The starting design was an antibody Fv set against a largely acidic face of an N-acetyltransferase from Paenibacillaceae.

Target sequence: MEIIRVTTDEQLKECLSVRKEVFVDEQNVPLELEIDELDASHQSGHHFLIREGGKAIAAARWKPYEENRAKLQRIAVLKSSRGTGLGSVLVQAMEAQAKELGYTGAVLDAQCQAEPFYKKIGYETIPGEPFDDAGILHVRMVKPL

Starting design: VH: QVQLQESGPGLVKPSETLSLTCTVSGFDVTKAAVHWVRQAPGKGLEWLGVIYGGERTYYNTPFTSRLTISVDTSKNQFSLKLSSVTAADTAVYYCARSENKIFDHWGQGTLVTVSS VL: EIVLTQSPDFQSVTPKEKVTITCRASQSVFPELHWYQQKPDQSPKLLIKHAKTLESGIPSRFSGSGSGTDFTLTINSLEAEDAATYYCQQSFKNRLTFGQGTKLEIK

Backbone model:
Amino acid sequence: MEIIRVTTDEQLKECLSVRKEVFVDEQNVPLELEIDELDASHQSGHHFLIREGGKAIAAARWKPYEENRAKLQRIAVLKSSRGTGLGSVLVQAMEAQAKELGYTGAVLDAQCQAEPFYKKIGYETIPGEPFDDAGILHVRMVKPL
Amino acid sequence: QVQLQESGPGLVKPSETLSLTCTVSGFDVTKAAVHWVRQAPGKGLEWLGVIYGGERTYYNTPFTSRLTISVDTSKNQFSLKLSSVTAADTAVYYCARSENKIFDHWGQGTLVTVSS
Amino acid sequence: EIVLTQSPDFQSVTPKEKVTITCRASQSVFPELHWYQQKPDQSPKLLIKHAKTLESGIPSRFSGSGSGTDFTLTINSLEAEDAATYYCQQSFKNRLTFGQGTKLEIK
Repeated sequence: MEIIRVTTDEQLKECLSVRKEVFVDEQNVPLELEIDELDASHQSGHHFLIREGGKAIAAARWKPYEENRAKLQRIAVLKSSRGTGLGSVLVQAMEAQAKELGYTGAVLDAQCQAEPFYKKIGYETIPGEPFDDAGILHVRMVKPL
Repeated sequence: QVQLQESGPGLVKPSETLSLTCTVSGFDVTKAAVHWVRQAPGKGLEWLGVIYGGERTYYNTPFTSRLTISVDTSKNQFSLKLSSVTAADTAVYYCARSENKIFDHWGQGTLVTVSS
Repeated sequence: EIVLTQSPDFQSVTPKEKVTITCRASQSVFPELHWYQQKPDQSPKLLIKHAKTLESGIPSRFSGSGSGTDFTLTINSLEAEDAATYYCQQSFKNRLTFGQGTKLEIK
């Protein structure tokens, strides 16, 4: 298992392939809502990739956010690789980089079915109603770093 | 120094295609997000669409059938084409660069009048 | 679609006064709300990012506050050059939207 802080556009293409399979193909998110300006190049966002046996199996990214927080986004694990802890590995890798860069917190918008997973790794839900994003209900969650 | 400059004809006849160019400098067009935003006389700002990374586009819903945004990377030029125009398309048209969907640099704007 | 409603549409203001402009979103945009100034015959200019972060080069008399659905732009001591139209913009959804604008004129 290889955990990669993305530094090339080829690695970014691997991230986008994993995200397309998970969000677009499996979850039916329209492609135009999944891809944005943070995906324009490997320098446009803080992208992470997990490979196993040379195959890309998980991807995520983060960006700077207000209140000196890192906003974690697009956390995807291929269906065949789920249940092996890769989600927490991605989140921890992003938190570590953000902490190295001086961020004091993390924030994410979790699909409602994923809320229990993020609670187990230290996130707390901010009060408020679930909200729709790309046709899927979400809650906002935060964690100190 | 980031610069954007719109150009194109100031007058377009109804039912024809409005065609504009945005010439840019000071950033890599293949790694940027460039938007088109318009403003009808005396009215507010209306976002039209964006091109990311020199190839991917996303258009505001009312314009999906009429709008084309493209880039010529060899000329550092973005283009807007809006087909089947009416008087309602009369506006000042801006190109703007964004970072995190926030418009940090704008062109000067160019007025396009749709009139017989 | 996220609709942004500004208030007031128009305000006649006196120099050195404190001016407050509001923007209400039809659903939470968290802090993904930004403010622009547009002087007559000019392009919009970014003032404030993420509700309250002042853009580089913007005078400190400008400030922003709010989160969720209710946001405020404040000019703490109005100057004559601040006569302009002000717009809020949300970036929470990929379909970007602007408020209808607030025009400030000097008395």

Every structure and binding effect described here was predicted by computer, and none was measured. Binder residues carry H: or L: for the heavy or light chain, target residues have no prefix, and numbering is sequential along each chain.

The heavy chain surrounded E37, with packing from H:A33 and H:Y52 and hydrogen bonds from CDR-H3. The light chain covered the target's strands, with L:F30 and L:F92 against F131 and L:E32 bonded to Y65.

## Variant 1

G to N at position H:53 replaced a CDR-H2 glycine that only grazed A40. The modelled interface improved greatly, making this the incumbent, the design on which further substitutions were made. The asparagine rested on A40 and hydrogen-bonded to the D36 backbone, probably anchoring the loop. Elsewhere, H:N100 gained a bond to K63, while bonds to Q43 and L33 disappeared.

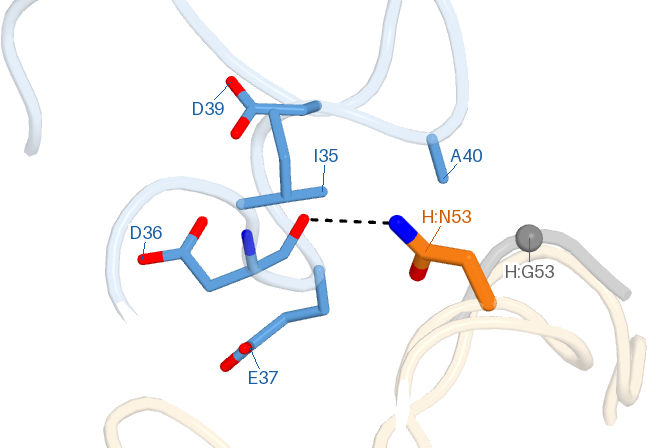
G (gray) to N (orange) at position H:53, with target residues including D36 and A40 in blue. In every panel, a dashed line is a polar contact in that particular model; the description keeps to bonds found in a majority of the models.

## Variant 2

In CDR-L3, N to H at position L:94 changed a residue lying against L33. The variant ranked far higher and became the incumbent. Histidine kept that packing and added a hydrogen bond to D133, suggesting that its ring suited both a nonpolar neighbour and a carboxylate.

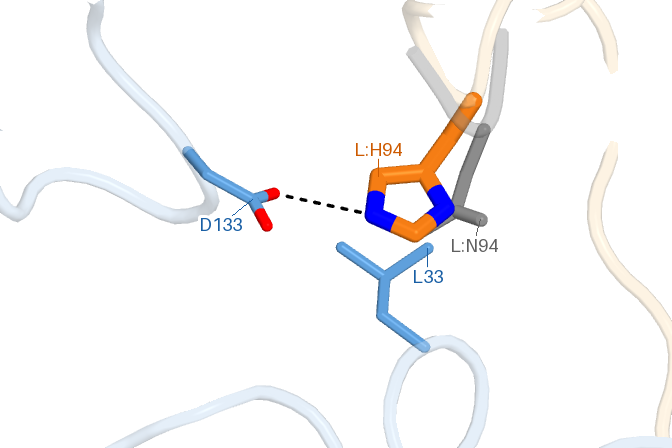
N to H at position L:94, beside target L33 and D133.

## Variant 3

A to H at position H:33 enlarged a CDR-H1 residue touching E37. The modelled interface deteriorated sharply. No reliable binding pose emerged, perhaps because the ring lacked room.

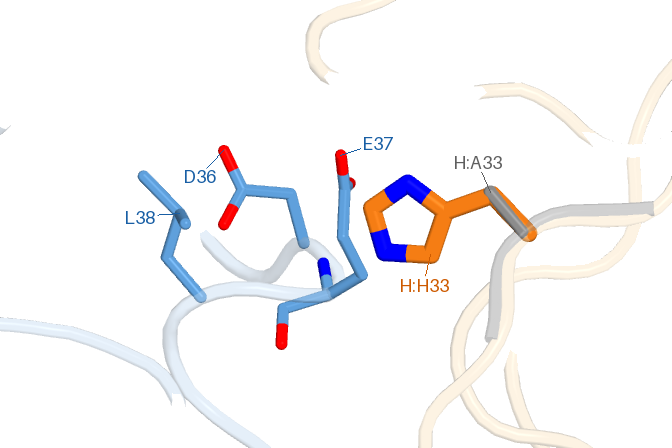
A to H at position H:33, overlaid on the earlier pose near target D36, E37 and L38.

## Variant 4

K to Y at position L:93 replaced a CDR-L3 lysine bonded to the D132 backbone. This ranked far lower. Tyrosine merely brushed F131 and D132, and the bonds from L:H50 to E66 and L:H94 to D133 also vanished, which likely compounded the loss.

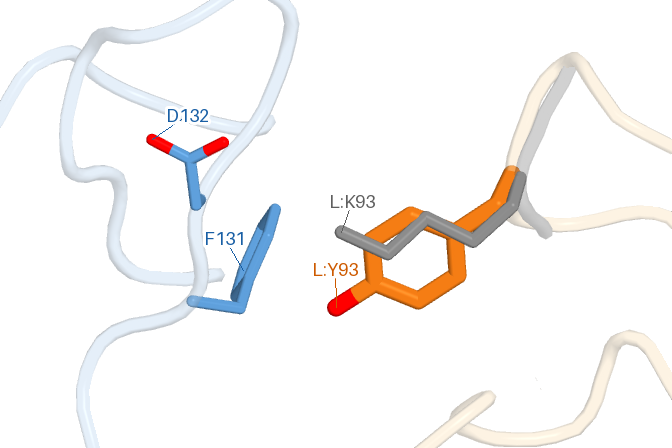
K to Y at position L:93, near target F131 and D132.

## Variant 5

A to V at position H:33 put a branched side chain where alanine met E37. The result ranked far below the incumbent and could not be placed with confidence. As with histidine, crowding seemed the likely cause.

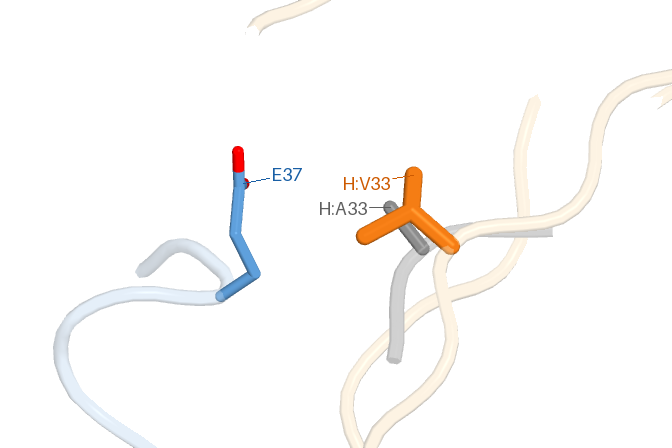
A to V at position H:33, beside target E37.

## Variant 6

N to W at position H:100 changed a CDR-H3 residue that bonded to K63 and, through its backbone, to E37. A large deterioration followed in the modelled interface. The pose became uncertain, plausibly because a bulky indole could not fit this polar site.

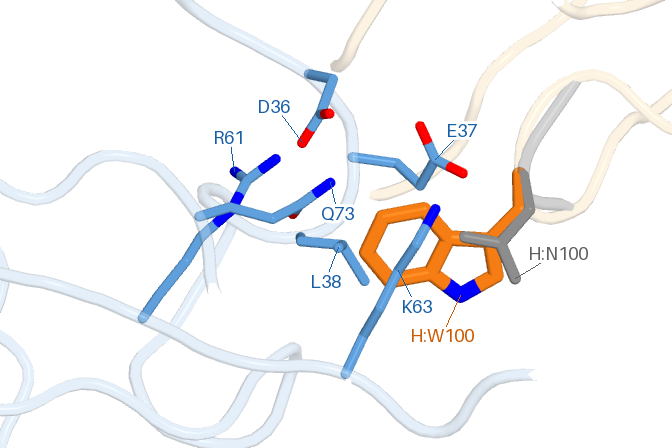
N to W at position H:100, superimposed on the earlier pose near target E37 and K63.

## Variant 7

E to D at position L:32 shortened a CDR-L1 residue that packed against Y65, hydrogen-bonded to it and formed a salt bridge with R140. The variant ranked higher and took over as incumbent. Aspartate retained both Y65 contacts, though this model lacked the salt bridge. The contacts did not explain the gain.

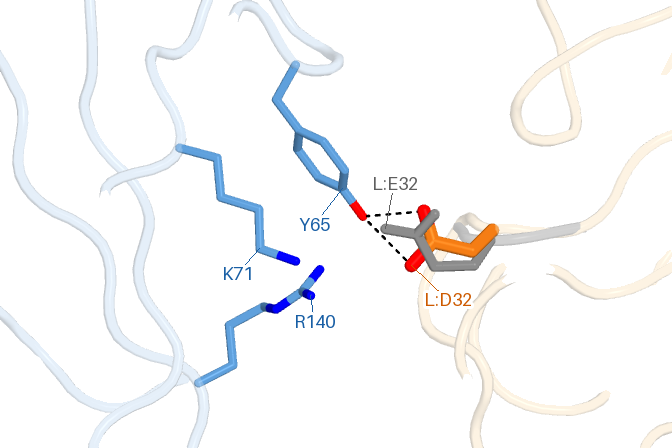
E to D at position L:32, with target Y65, K71 and R140.

## Variant 8

F to L at position L:30 replaced a CDR-L1 ring lying against F131 and R140. The modelled interface deteriorated markedly. Leucine touched the same partners while nearby contacts shifted, so a flat ring may have matched the phenyl and guanidinium groups better.

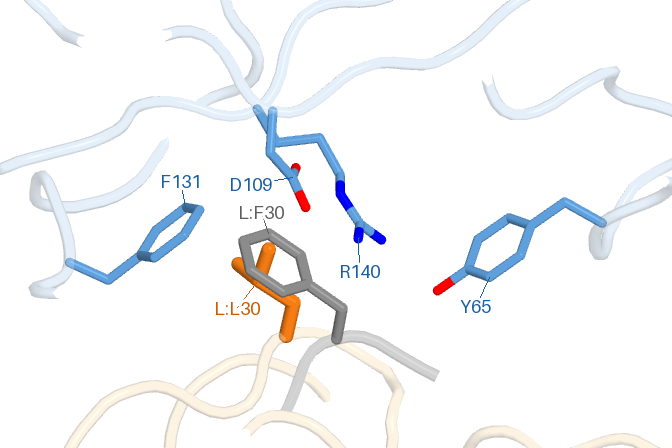
F to L at position L:30, near target F131 and R140.

## Variant 9

N to L at position H:53 exchanged the amide contacting D36 and A40 for a hydrocarbon. It ranked lower. Leucine leaned on E37 and A40, but its side chain could not bond to the D36 backbone, the probable cost.

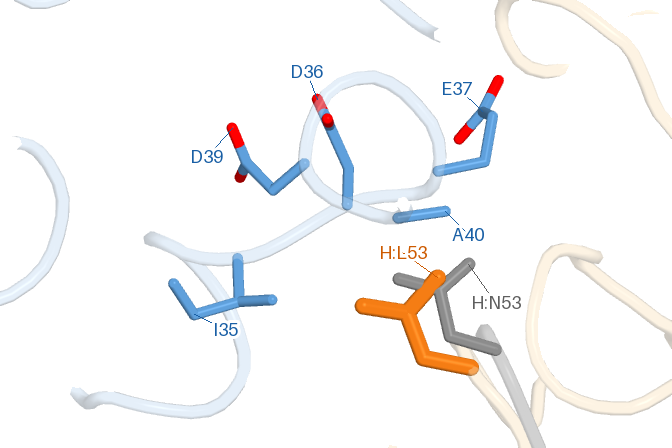
N to L at position H:53, with target D36, E37 and A40.

## Variant 10

D to Y at position L:32 replaced the aspartate bonded to Y65. The modelled interface deteriorated severely, leaving no dependable pose. Added bulk, lost charge near R140, or both could have been responsible.

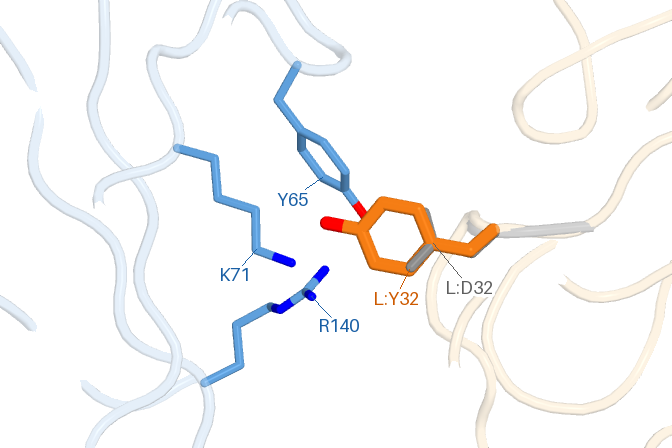
D to Y at position L:32, overlaid on the earlier pose beside target Y65 and R140.

## Variant 11

N to H at position H:53 placed a ring where asparagine met A40 and the D36 backbone. This variant ranked much lower. Both packing and hydrogen bond survived, so the contacts left the drop unexplained; side-chain shape may also have mattered.

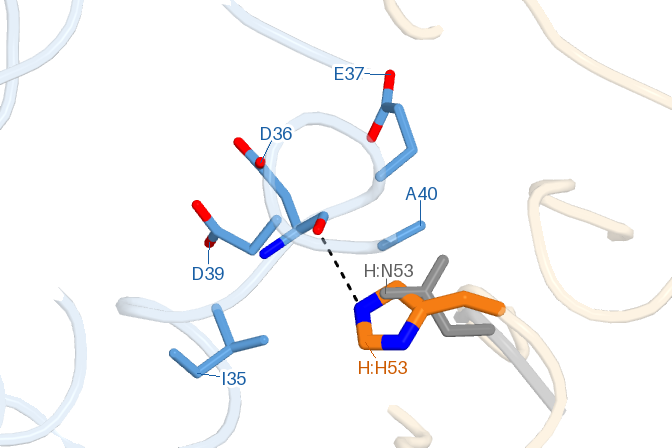
N to H at position H:53, near target D36 and A40.

## Variant 12

Y to W at position H:52 enlarged the CDR-H2 aromatic resting on D36 and E37. The modelled interface deteriorated greatly. Tryptophan touched E32, I35 and D36 and bonded to the I35 backbone, but left E37. Its new contacts apparently could not make up for the altered fit.

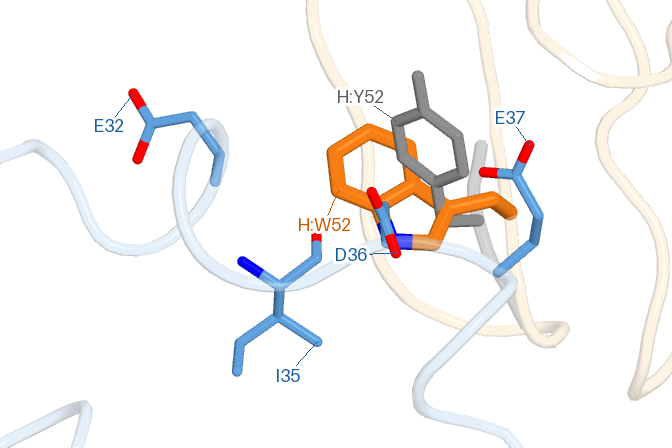
Y to W at position H:52, among target E32, I35, D36 and E37.

## Variant 13

R to W at position H:56 changed a CDR-H2 arginine lying across L31 and I35. The ranking was essentially unchanged, and the incumbent stayed. Tryptophan covered the same pair, suggesting that the charge was dispensable.

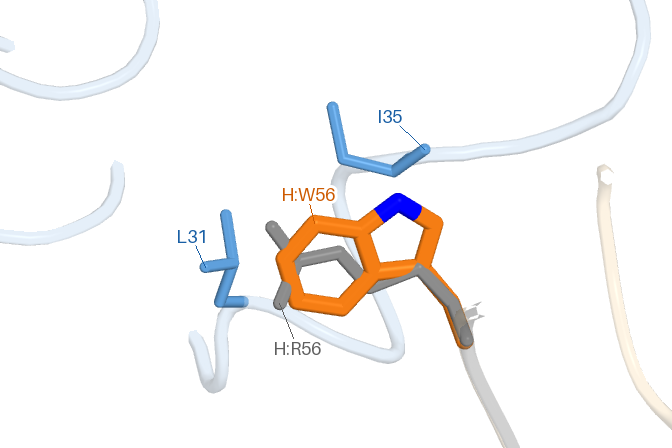
R to W at position H:56, beside target L31 and I35.

## Variant 14

F to L at position L:92 replaced the CDR-L3 ring contacting F131. The design ranked far lower. It had no trustworthy pose, hinting that this aromatic pairing helped seat the light chain.

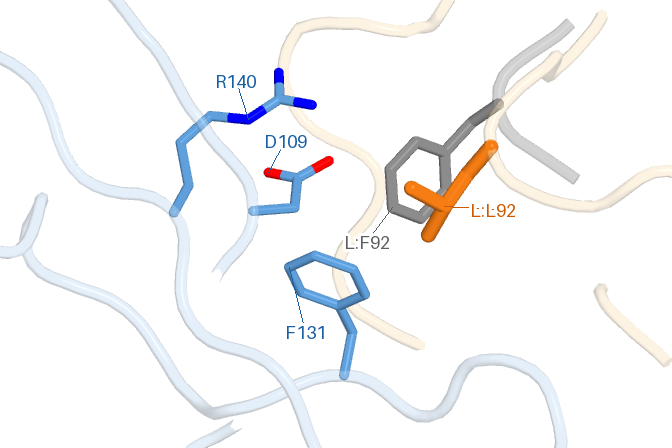
F to L at position L:92, with target D109, F131 and R140.

## Variant 15

R to Y at position H:56 put a phenol where arginine touched L31 and I35. The modelled interface improved, giving a new incumbent. Tyrosine kept the same partners, as tryptophan had, so contacts alone did not explain the difference. Its smaller ring may have fitted this nonpolar patch more neatly.

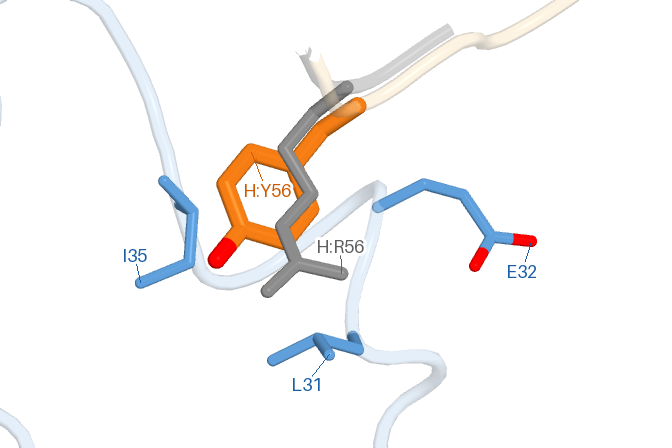
R to Y at position H:56, near target L31, E32 and I35.

## Variant 16

F to Y at position L:30 added a hydroxyl to the ring against F131 and R140. This ranked below the incumbent. Tyrosine left both partners and bonded to E67, while L:D32 lost its packing against Y65. The polar contact was probably a poor trade.

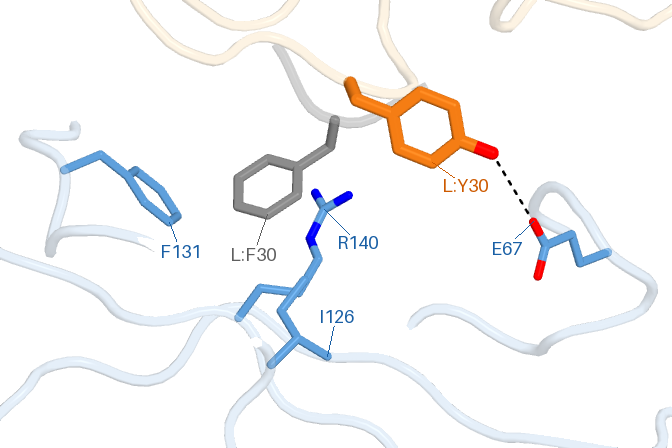
F to Y at position L:30, with target E67, F131 and R140.

## Variant 17

T to S at position L:53 trimmed a CDR-L2 residue that scarcely reached E66. The ranking held about level, so threonine stayed. Serine formed a hydrogen bond to E66, perhaps worth little at the interface edge, where water competes.

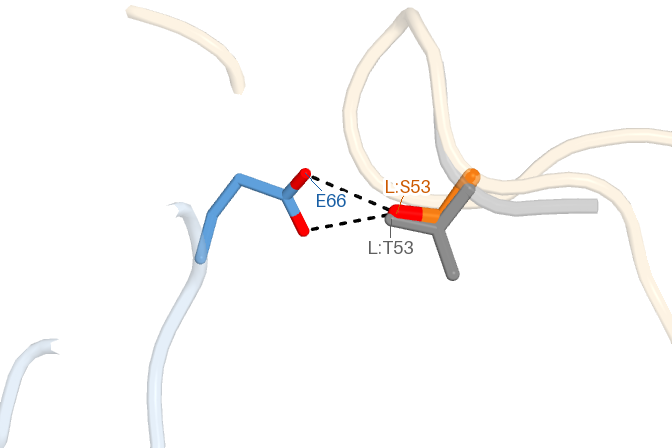
T to S at position L:53, beside target E66.

## What the predictions favored

The best design overall was variant 15: VH: QVQLQESGPGLVKPSETLSLTCTVSGFDVTKAAVHWVRQAPGKGLEWLGVIYNGEYTYYNTPFTSRLTISVDTSKNQFSLKLSSVTAADTAVYYCARSENKIFDHWGQGTLVTVSS VL: EIVLTQSPDFQSVTPKEKVTITCRASQSVFPDLHWYQQKPDQSPKLLIKHAKTLESGIPSRFSGSGSGTDFTLTINSLEAEDAATYYCQQSFKHRLTFGQGTKLEIK

It carried G to N at position H:53, R to Y at position H:56, E to D at position L:32 and N to H at position L:94. It ranked far above the start, with a confidently modelled interface in which L:D32 did form a salt bridge with R140.

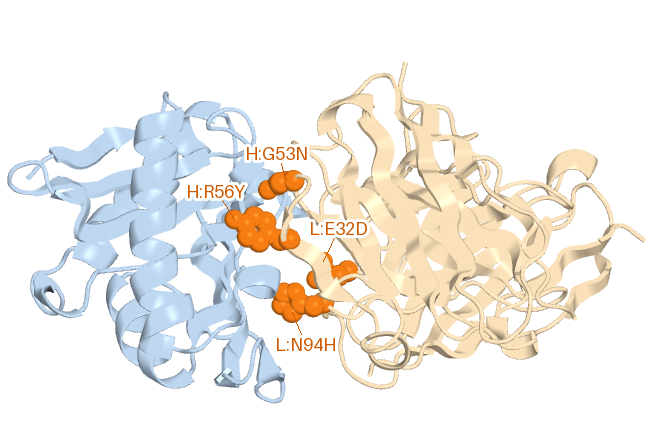
The final complex, with the target pale blue, the binder pale orange and the substituted side chains as orange spheres.

Around the target's D36 and E37, the predictions favored a small alanine at H:33, tyrosine over tryptophan at H:52, and compact, hydrogen-bonding asparagines at H:53 and H:100. The nonpolar L31 and I35 were best served by tyrosine at H:56.

On the light chain, they favored phenylalanines at L:30 and L:92 against F131, a short acid at L:32 beside Y65 and R140, and lysine at L:93 and histidine at L:94 to bond with D132 and D133. They disfavored extra bulk around E37 or at L:32, leucine in place of either phenylalanine, and giving up established packing for a new hydrogen bond.